# Changing a nanobody at its interface with a transposase domain

The target is a bacterial transposase InsH N-terminal domain-containing protein: MVFGGKLNRQNRWVILAELIPWDKVEEKYAALFVTNNGRPALPVRVALGALIIKEKSKLPDEELVEYIRESPYLQYFLGYEGYKDELPFDPSMMVHFRKRLSGNILKEINALIIEKNKADDEGRELCT

The starting nanobody, numbered sequentially along its chain: EVQLVESGGGLVQAGGSLRLSCVASGIDSRLVLVAWYRQPPGNERDWVATIARRKTYYADSVKGRFTVSRDNAKNTLYLQMNSLEPEDTATYYCWDFIFDIWGQGTLVTVSS

Co-folded model of the target and the binder:
């Protein structure tokens, strides 16, 4: 079980992680994260997730990585399977993430979430 | 440009009911991950309830009394508040977590 099943399912980062179609995101952007030798430099979910957390938290890059280190919910959002008391990456990596994932990518992710919600709402009502 | 507008607040006696509305304008289908928060006088904002696609979540303090629902045709989120108590007095806000947009709030006052 991810994080031993201890995470609060109503936490907004857990919910958002489940709404994002990470498989489609990986498929779409995988080529941007391949090294010169064809090996993955970093998972797309880690890079994109860090940019999403940056946008929503408004934290400087150095404080952002500490915030992630201290939060099992943010680590879950980045795709971790268990808590690690260590920085997710060097803060300088945020520059590389921004270069690889333009601001339009965040708008694209929001659009994918909305489209998935529209498909799920066909003929269905929410709980009363 | 996306905006959220809350309405439906007012004065109600303890034990009463109110229904709050949160209307999204500007773009279709904005209500994918939206939460209700409330700010009691002199206190910080507290989470009340969340709707995420087909799932709803509630703070322990409001479970069984409050119900969130959505009308996609009107781009409107509702908060039905029953069995109101004076401690429910607060300004109620809706918040779209996808777009990081807050409404301006609607005041609910519950008198004893």
């Amino acid at each position: 079980m991810v994080f031993g099943g201890k995470l609060n399912r109503q936490n907004r980062w857990v919910i958002l992680a489940e709404l994002i179609p990470w498989d489609k995101v990986e498929e779409k952007y995988a080529a941007l994260f391949v090294t010169n030798n064809g090996r993955p430099a970093l998972p797309v979910r880690v890079a994109l997730g860090a940019l999403i957390i940056k946008e929503k938290s408004k934290l400087p890059d150095e404080e952002l990585v500490e915030y992630i280190r201290e939060s099992p919910y943010l680590q879950y959002f980045l795709g971790y399977e268990g808590y690690k008391d260590e920085l997710p990456f060097d803060p300088s990596m945020m520059v590389h993430f921004r270069k690889r994932l333009s601001g339009n990518i965040l708008k694209e992710i929001n659009a994918l979430i909305i489209e998935k919600n529209k498909a799920d709402d066909e003929g269905r009502e929410l709980c009363t | 440009e996306v905006q959220l507008v809350e309405s439906g607040g007012g004065l109600v006696q303890a034990g009463g009911s109110l229904r709050l509305s949160c209307v999204a304008s500007g773009i279709d289908s904005r209500l994918v991950l939206v939460a209700w928060y409330r700010q009691p006088p002199g206190n910080e904002r507290d989470w009340v309830a969340t709707i995420a696609r087909r799932k709803t979540y509630y703070a322990d303090s409001v479970k069984g009394r409050f119900t969130v629902s959505r009308d996609n045709a009107k781009n409107t989120l509702y908060l039905q508040m029953n069995s109101l108590e004076p401690e429910d007095t607060a300004t109620y806000y809706c918040w779209d977590f996808i777009f990081d947009i807050w409404g301006q709030g609607t005041l609910v006052t519950v008198s004893s």

All structures and outcomes here are computed rather than measured, with each change judged by how a model rates the predicted interface.

## Round 1

What happens when the binder's Phe97, in CDR3, changes to Asp? Predicted affinity rises. The ring lay against the target's Arg12, Trp13, Leu16 and Lys56. Asp keeps the backbone hydrogen bond to Lys56 and forms salt bridges with Arg12 and Lys56, suggesting that a small acid suits these positive neighbors. This design becomes the parent sequence.

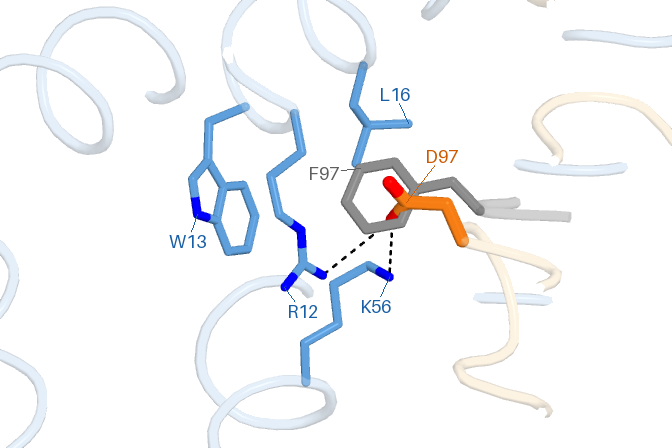
Phe97 to Asp, with the old side chain in gray, the new in orange, and the target's Arg12, Trp13, Leu16 and Lys56 in blue. Here and below, any dashes link polar atoms that lie close in one sampled model; the text follows the consensus of the predictions, so the two can differ.

## Round 2

What about Leu33 to Asp in CDR1, together with Tyr58 to Asn in CDR2? Predicted affinity falls sharply, and the model cannot place the binder reliably. Leu33 touched the target's Leu16 and Leu19, while Tyr58 made a backbone hydrogen bond to its Gln10. Burying a charge against leucines is probably costly, but this round cannot separate the changes.

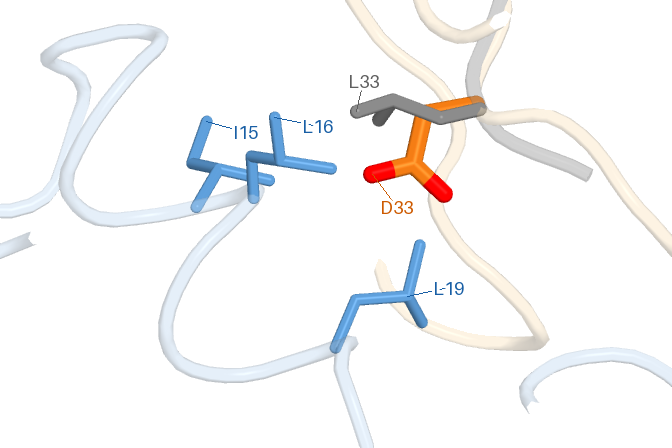
Leu33 to Asp, laid onto the parent's pose, beside the target's Ile15, Leu16 and Leu19.

## Round 3

How does the binder fare with Asp100 to Asn in CDR3? It is predicted to bind more weakly. Asp100 had no consistent partner, and Asn only grazes the target's Glu55 and Lys56. The binder's Arg54 also loses its salt bridge to the target's Asp121. The negative charge may help near Lys56 even without steady contact.

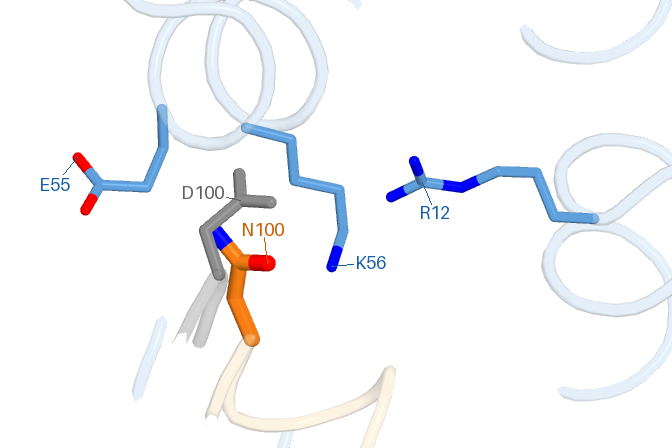
Asp100 to Asn near the target's Arg12, Glu55 and Lys56.

## Round 4

What follows from pairing Leu33 to Ile with Asp97 to Trp? The pair is expected to reduce affinity. Ile33 still meets the target's Leu16 and Leu19 and adds Ile15. Trp97 lies against the target's Arg12, Trp13, Leu16 and Lys56, as Phe did, giving up the salt bridges. That loss is a plausible cause, though neither change is isolated here.

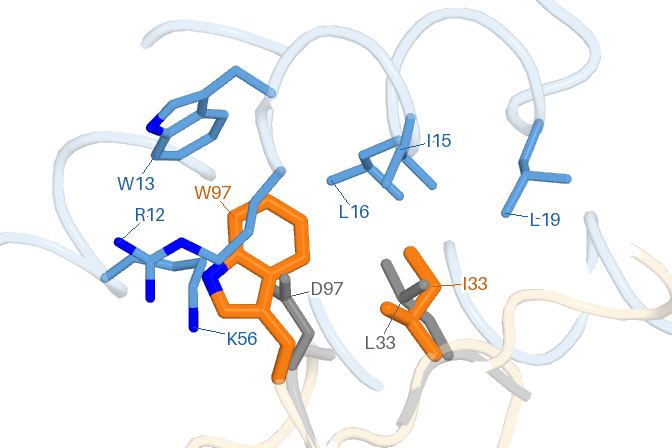
Asp97 to Trp and Leu33 to Ile, with the target's Arg12, Trp13, Ile15, Leu16, Leu19 and Lys56.

## Round 5

And if the binder's Leu33 changes to Arg? This is predicted to be very harmful, leaving no trustworthy pose. The target's Leu16 and Leu19 offer nothing to balance a charge, and its Arg12 is nearby, so a long, positive side chain probably fits poorly.

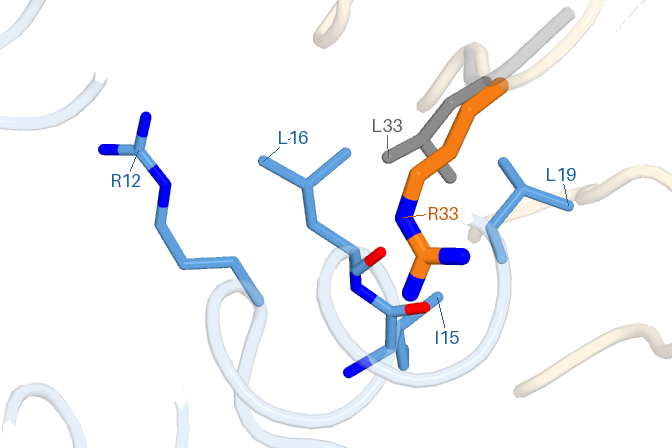
Leu33 to Arg, overlaid on the parent's pose, with the target's Arg12, Ile15, Leu16 and Leu19.

## Round 6

What does Arg54 to Leu do in CDR2? Predicted affinity falls. Arg54 formed a salt bridge with the target's Asp121, despite resting against the like-charged Arg124. Leu touches the target's Asp120 and Arg124 but cannot pair with an acid. The binder's Arg70 takes up Asp121, apparently without making up the difference.

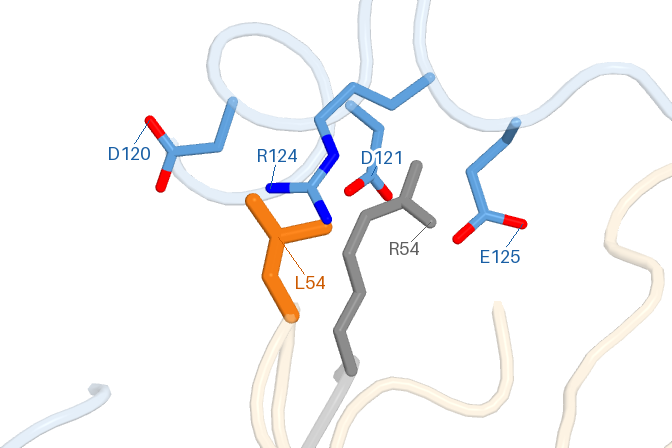
Arg54 to Leu beside the target's Asp120, Asp121, Arg124 and Glu125.

## Round 7

Suppose Val32 changes to Trp in CDR1, and Arg54 to Gly? The binder is predicted to bind far more weakly, with no dependable pose. Val32 nestled against the target's Ile113 and Ile114, where Trp may be too large. Gly54 cannot supply the salt bridge to the target's Asp121. Either change, or both, could be responsible.

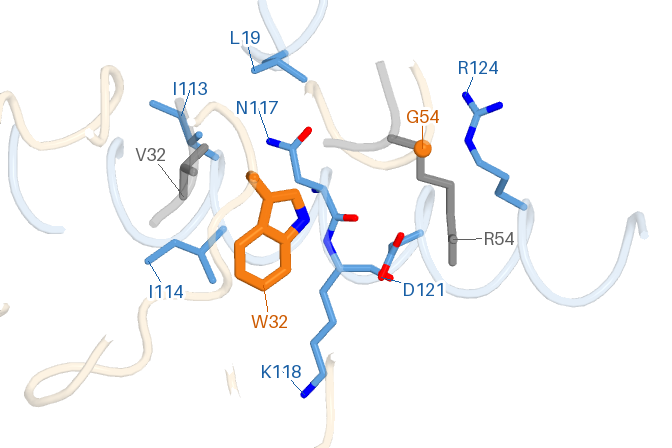
Val32 to Trp and Arg54 to Gly, with the target's Leu19, Ile113, Ile114, Asn117, Asp121 and Arg124.

## Round 8

What does the binder's Asp97 to Trp do by itself? Predicted affinity drops steeply, and the placement becomes uncertain. A bulky, neutral ring cannot replace the salt bridges to the target's Arg12 and Lys56. The fall was milder in round 4, so Ile33 seems to have cushioned it, though the contacts do not establish how.

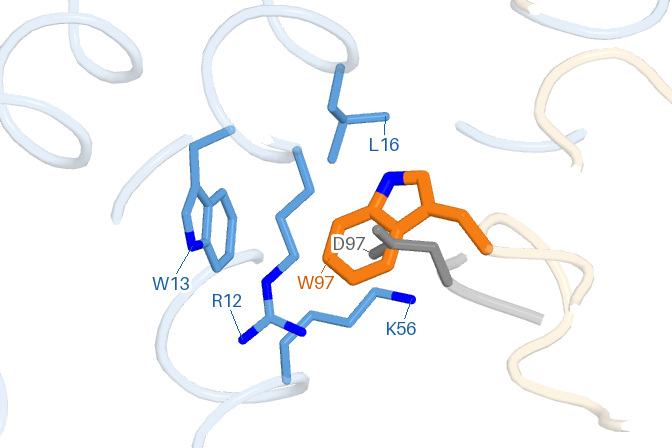
Asp97 to Trp among the target's Arg12, Trp13, Leu16 and Lys56.

## Round 9

How do Asp97 to Glu and Ile98 to Trp fare together in CDR3? They are predicted to be harmful. Glu97 keeps the salt bridge to the target's Arg12 but loses the one to Lys56. Ile98 touched the target's Asn110, whereas Trp also reaches Leu16, Ile20, Ile52, Leu106, Ile109 and Ile113 and hydrogen-bonds to the Leu106 backbone. Broader contact does not guarantee a better design, and we cannot tell which change is at fault.

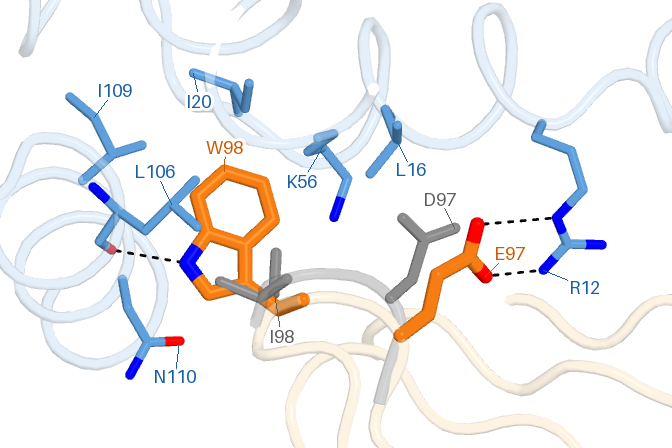
Ile98 to Trp and Asp97 to Glu, with the target's Arg12, Leu16, Ile20, Lys56, Leu106, Ile109 and Asn110.

## Round 10

Where does the binder's Asp100 to Trp take us? It is expected to reduce affinity greatly, and no convincing pose emerges. Asp100 had no steady contact to lose, so contacts leave this unexplained. Like Asn, Trp removes the charge, and its bulk may also disturb CDR3.

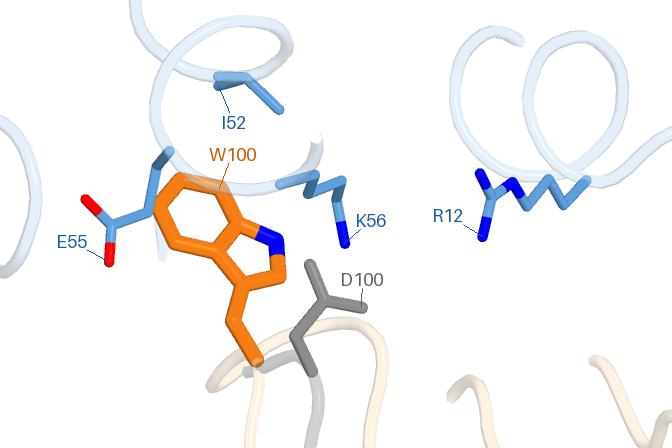
Asp100 to Trp near the target's Arg12, Ile52, Glu55 and Lys56.

## Round 11

What if the binder's Leu33 changes to Asp, with nothing else altered? Predicted affinity plunges, and the model finds no reliable arrangement. This change is therefore enough to account for round 2. With either charge faring badly, the target's Leu16 and Leu19 appear to need a nonpolar partner.

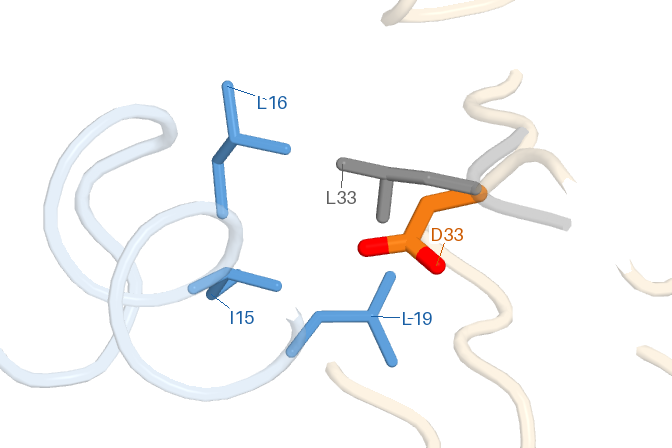
Leu33 to Asp, superimposed on the parent's pose, facing the target's Ile15, Leu16 and Leu19.

## Round 12

What comes of Arg53 to Gly in CDR2? The binder is predicted to bind more tightly. Arg53 lay against the target's Asn117 and Asp120 and formed a salt bridge with Asp121, while Gly only brushes Leu19 and Asn117. The binder's Arg54 now touches the target's Asp120, so the extra room or flexibility may let the loop settle. Gly53 joins the parent sequence.

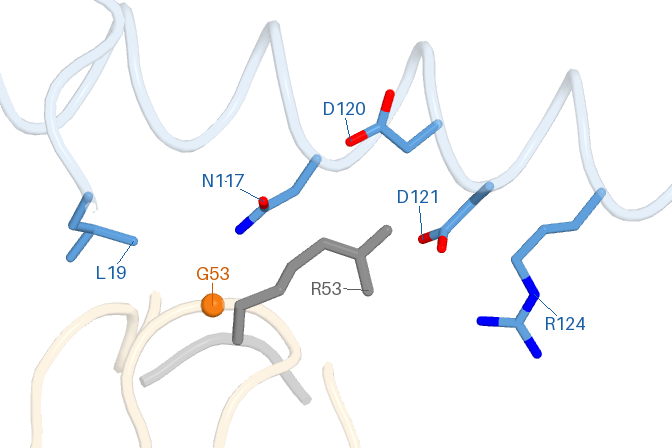
Arg53 to Gly, with the target's Leu19, Asn117, Asp120, Asp121 and Arg124.

## Round 13

How about Leu33 to Phe, along with Trp95 to Ser in CDR3? Together they are expected to enhance affinity. Phe33 covers the target's Leu16 and Leu19 and extends to Ile15 and Arg12. Trp95 had touched Arg12, and Ser makes no lasting contact, perhaps leaving room for the new ring.

The binder's Asp97 loses its salt bridges, but its Asp100 gains one with the target's Lys56. Its Ile98 and Arg54 also gain hydrogen bonds involving the backbone, with the target's Lys56 and Asp120 respectively. Neither change can be credited alone, and both enter the parent sequence.

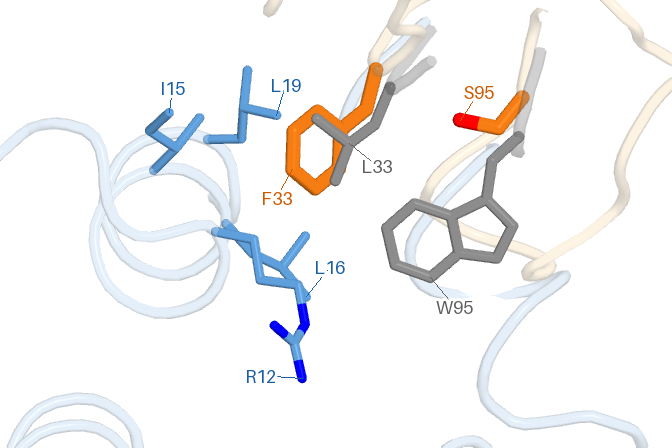
Leu33 to Phe and Trp95 to Ser, with the target's Arg12, Ile15, Leu16 and Leu19.

## Round 14

What is the effect of Lys55 to Arg in CDR2 plus Phe99 to Arg in CDR3? The combination is predicted to be strongly harmful. Arg55 forms a salt bridge with the target's Glu18, which Lys hardly reached. Phe99 rested on the target's Leu106, Lys107 and Asn110, and Arg loses the Lys107 contact. Trading a ring for a positive charge beside that lysine may be the problem, but neither change is tested alone.

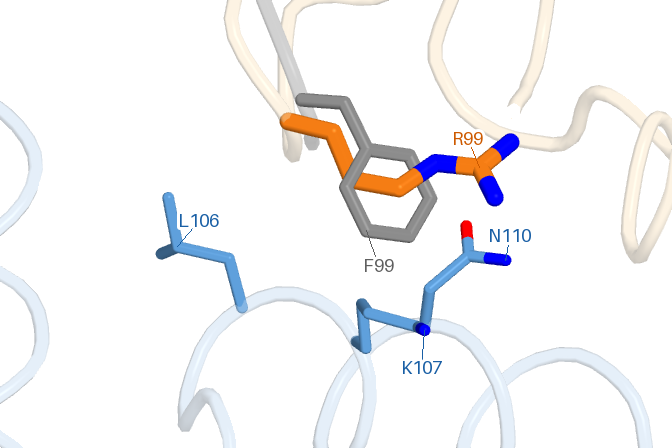
Phe99 to Arg beside the target's Leu106, Lys107 and Asn110.

## Round 15

What happens if the binder's Gly53 returns to Arg? Predicted affinity falls. Where Gly made only glancing contact, Arg presses on the target's Leu19 and hydrogen-bonds to Asn117, but also approaches the positive Lys116. The pose shifts, and the binder's Arg54 loses its hydrogen bond to the target's Asp120 backbone. As in round 12, a long side chain here seems to hinder its neighbor.

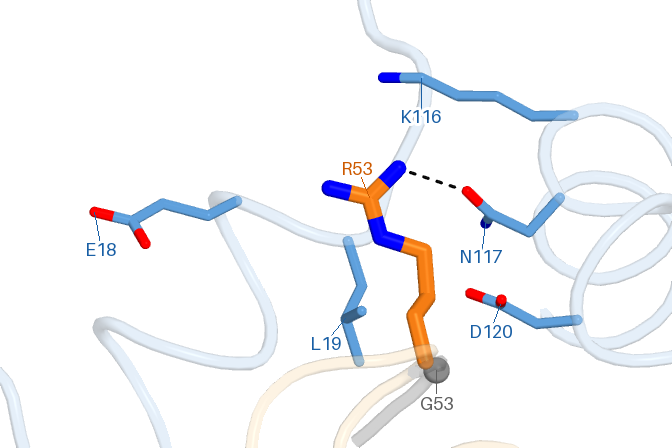
Gly53 to Arg, with the target's Glu18, Leu19, Lys116, Asn117 and Asp120.

## Round 16

What about Asp28 to Asn in CDR1, with Tyr57 to Pro in CDR2? The binder is predicted to bind much more weakly, and its position becomes unresolved. Asp28 made a backbone hydrogen bond to the target's Asn110, which Asn could in principle keep. Pro removes the ring that covered the target's Ile15 and may distort the backbone, making it the likelier, though unproven, cause.

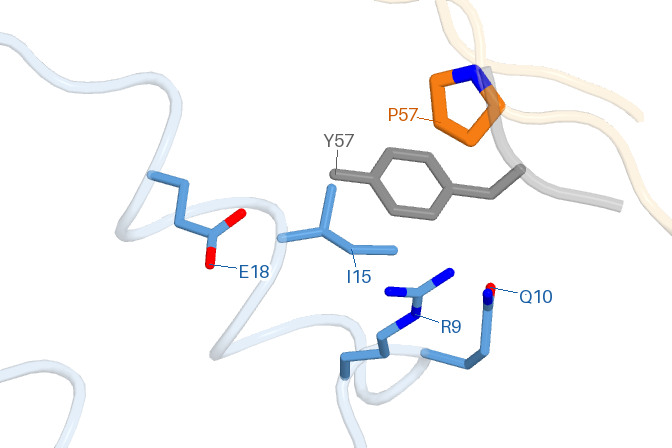
Tyr57 to Pro near the target's Arg9, Gln10, Ile15 and Glu18.

## What this target wants from a binder

The best design comes from round 13 and carries Phe33, Gly53, Ser95 and Asp97. It has a confidently modelled interface and is predicted to bind far more tightly than the starting nanobody.

Its sequence is: EVQLVESGGGLVQAGGSLRLSCVASGIDSRLVFVAWYRQPPGNERDWVATIAGRKTYYADSVKGRFTVSRDNAKNTLYLQMNSLEPEDTATYYCSDDIFDIWGQGTLVTVSS

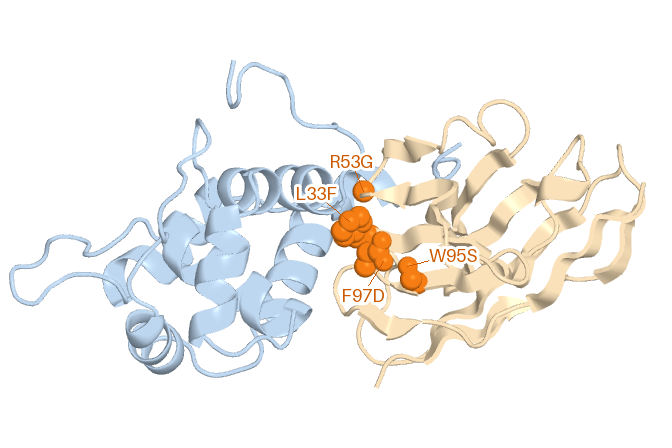
The final complex, with the target in pale blue, the binder in pale orange and side chains that differ from the start as orange spheres.

The predictions favor a hydrophobic side chain at binder position 33, covering the target's Ile15, Leu16 and Leu19, with Phe paired with Ser95 the best combination tried. Near the target's Arg12 and Lys56, they favor Asp at both 97 and 100, although the salt bridges move between designs. In CDR2 they favor Gly53 beside Arg54, which reaches the target's Asp120 and Arg124.

The binder's Val32 against Ile113 and Ile114, Tyr57 against Ile15, Ile98 against Asn110, and Phe99 against Leu106 and Lys107 also carry the interface. These were changed only in pairs, so the case for keeping them is less certain.

The predictions argue against a charge at binder position 33, Arg at 53, Leu at 54, aromatic rings at 97, and Asn or Trp at 100.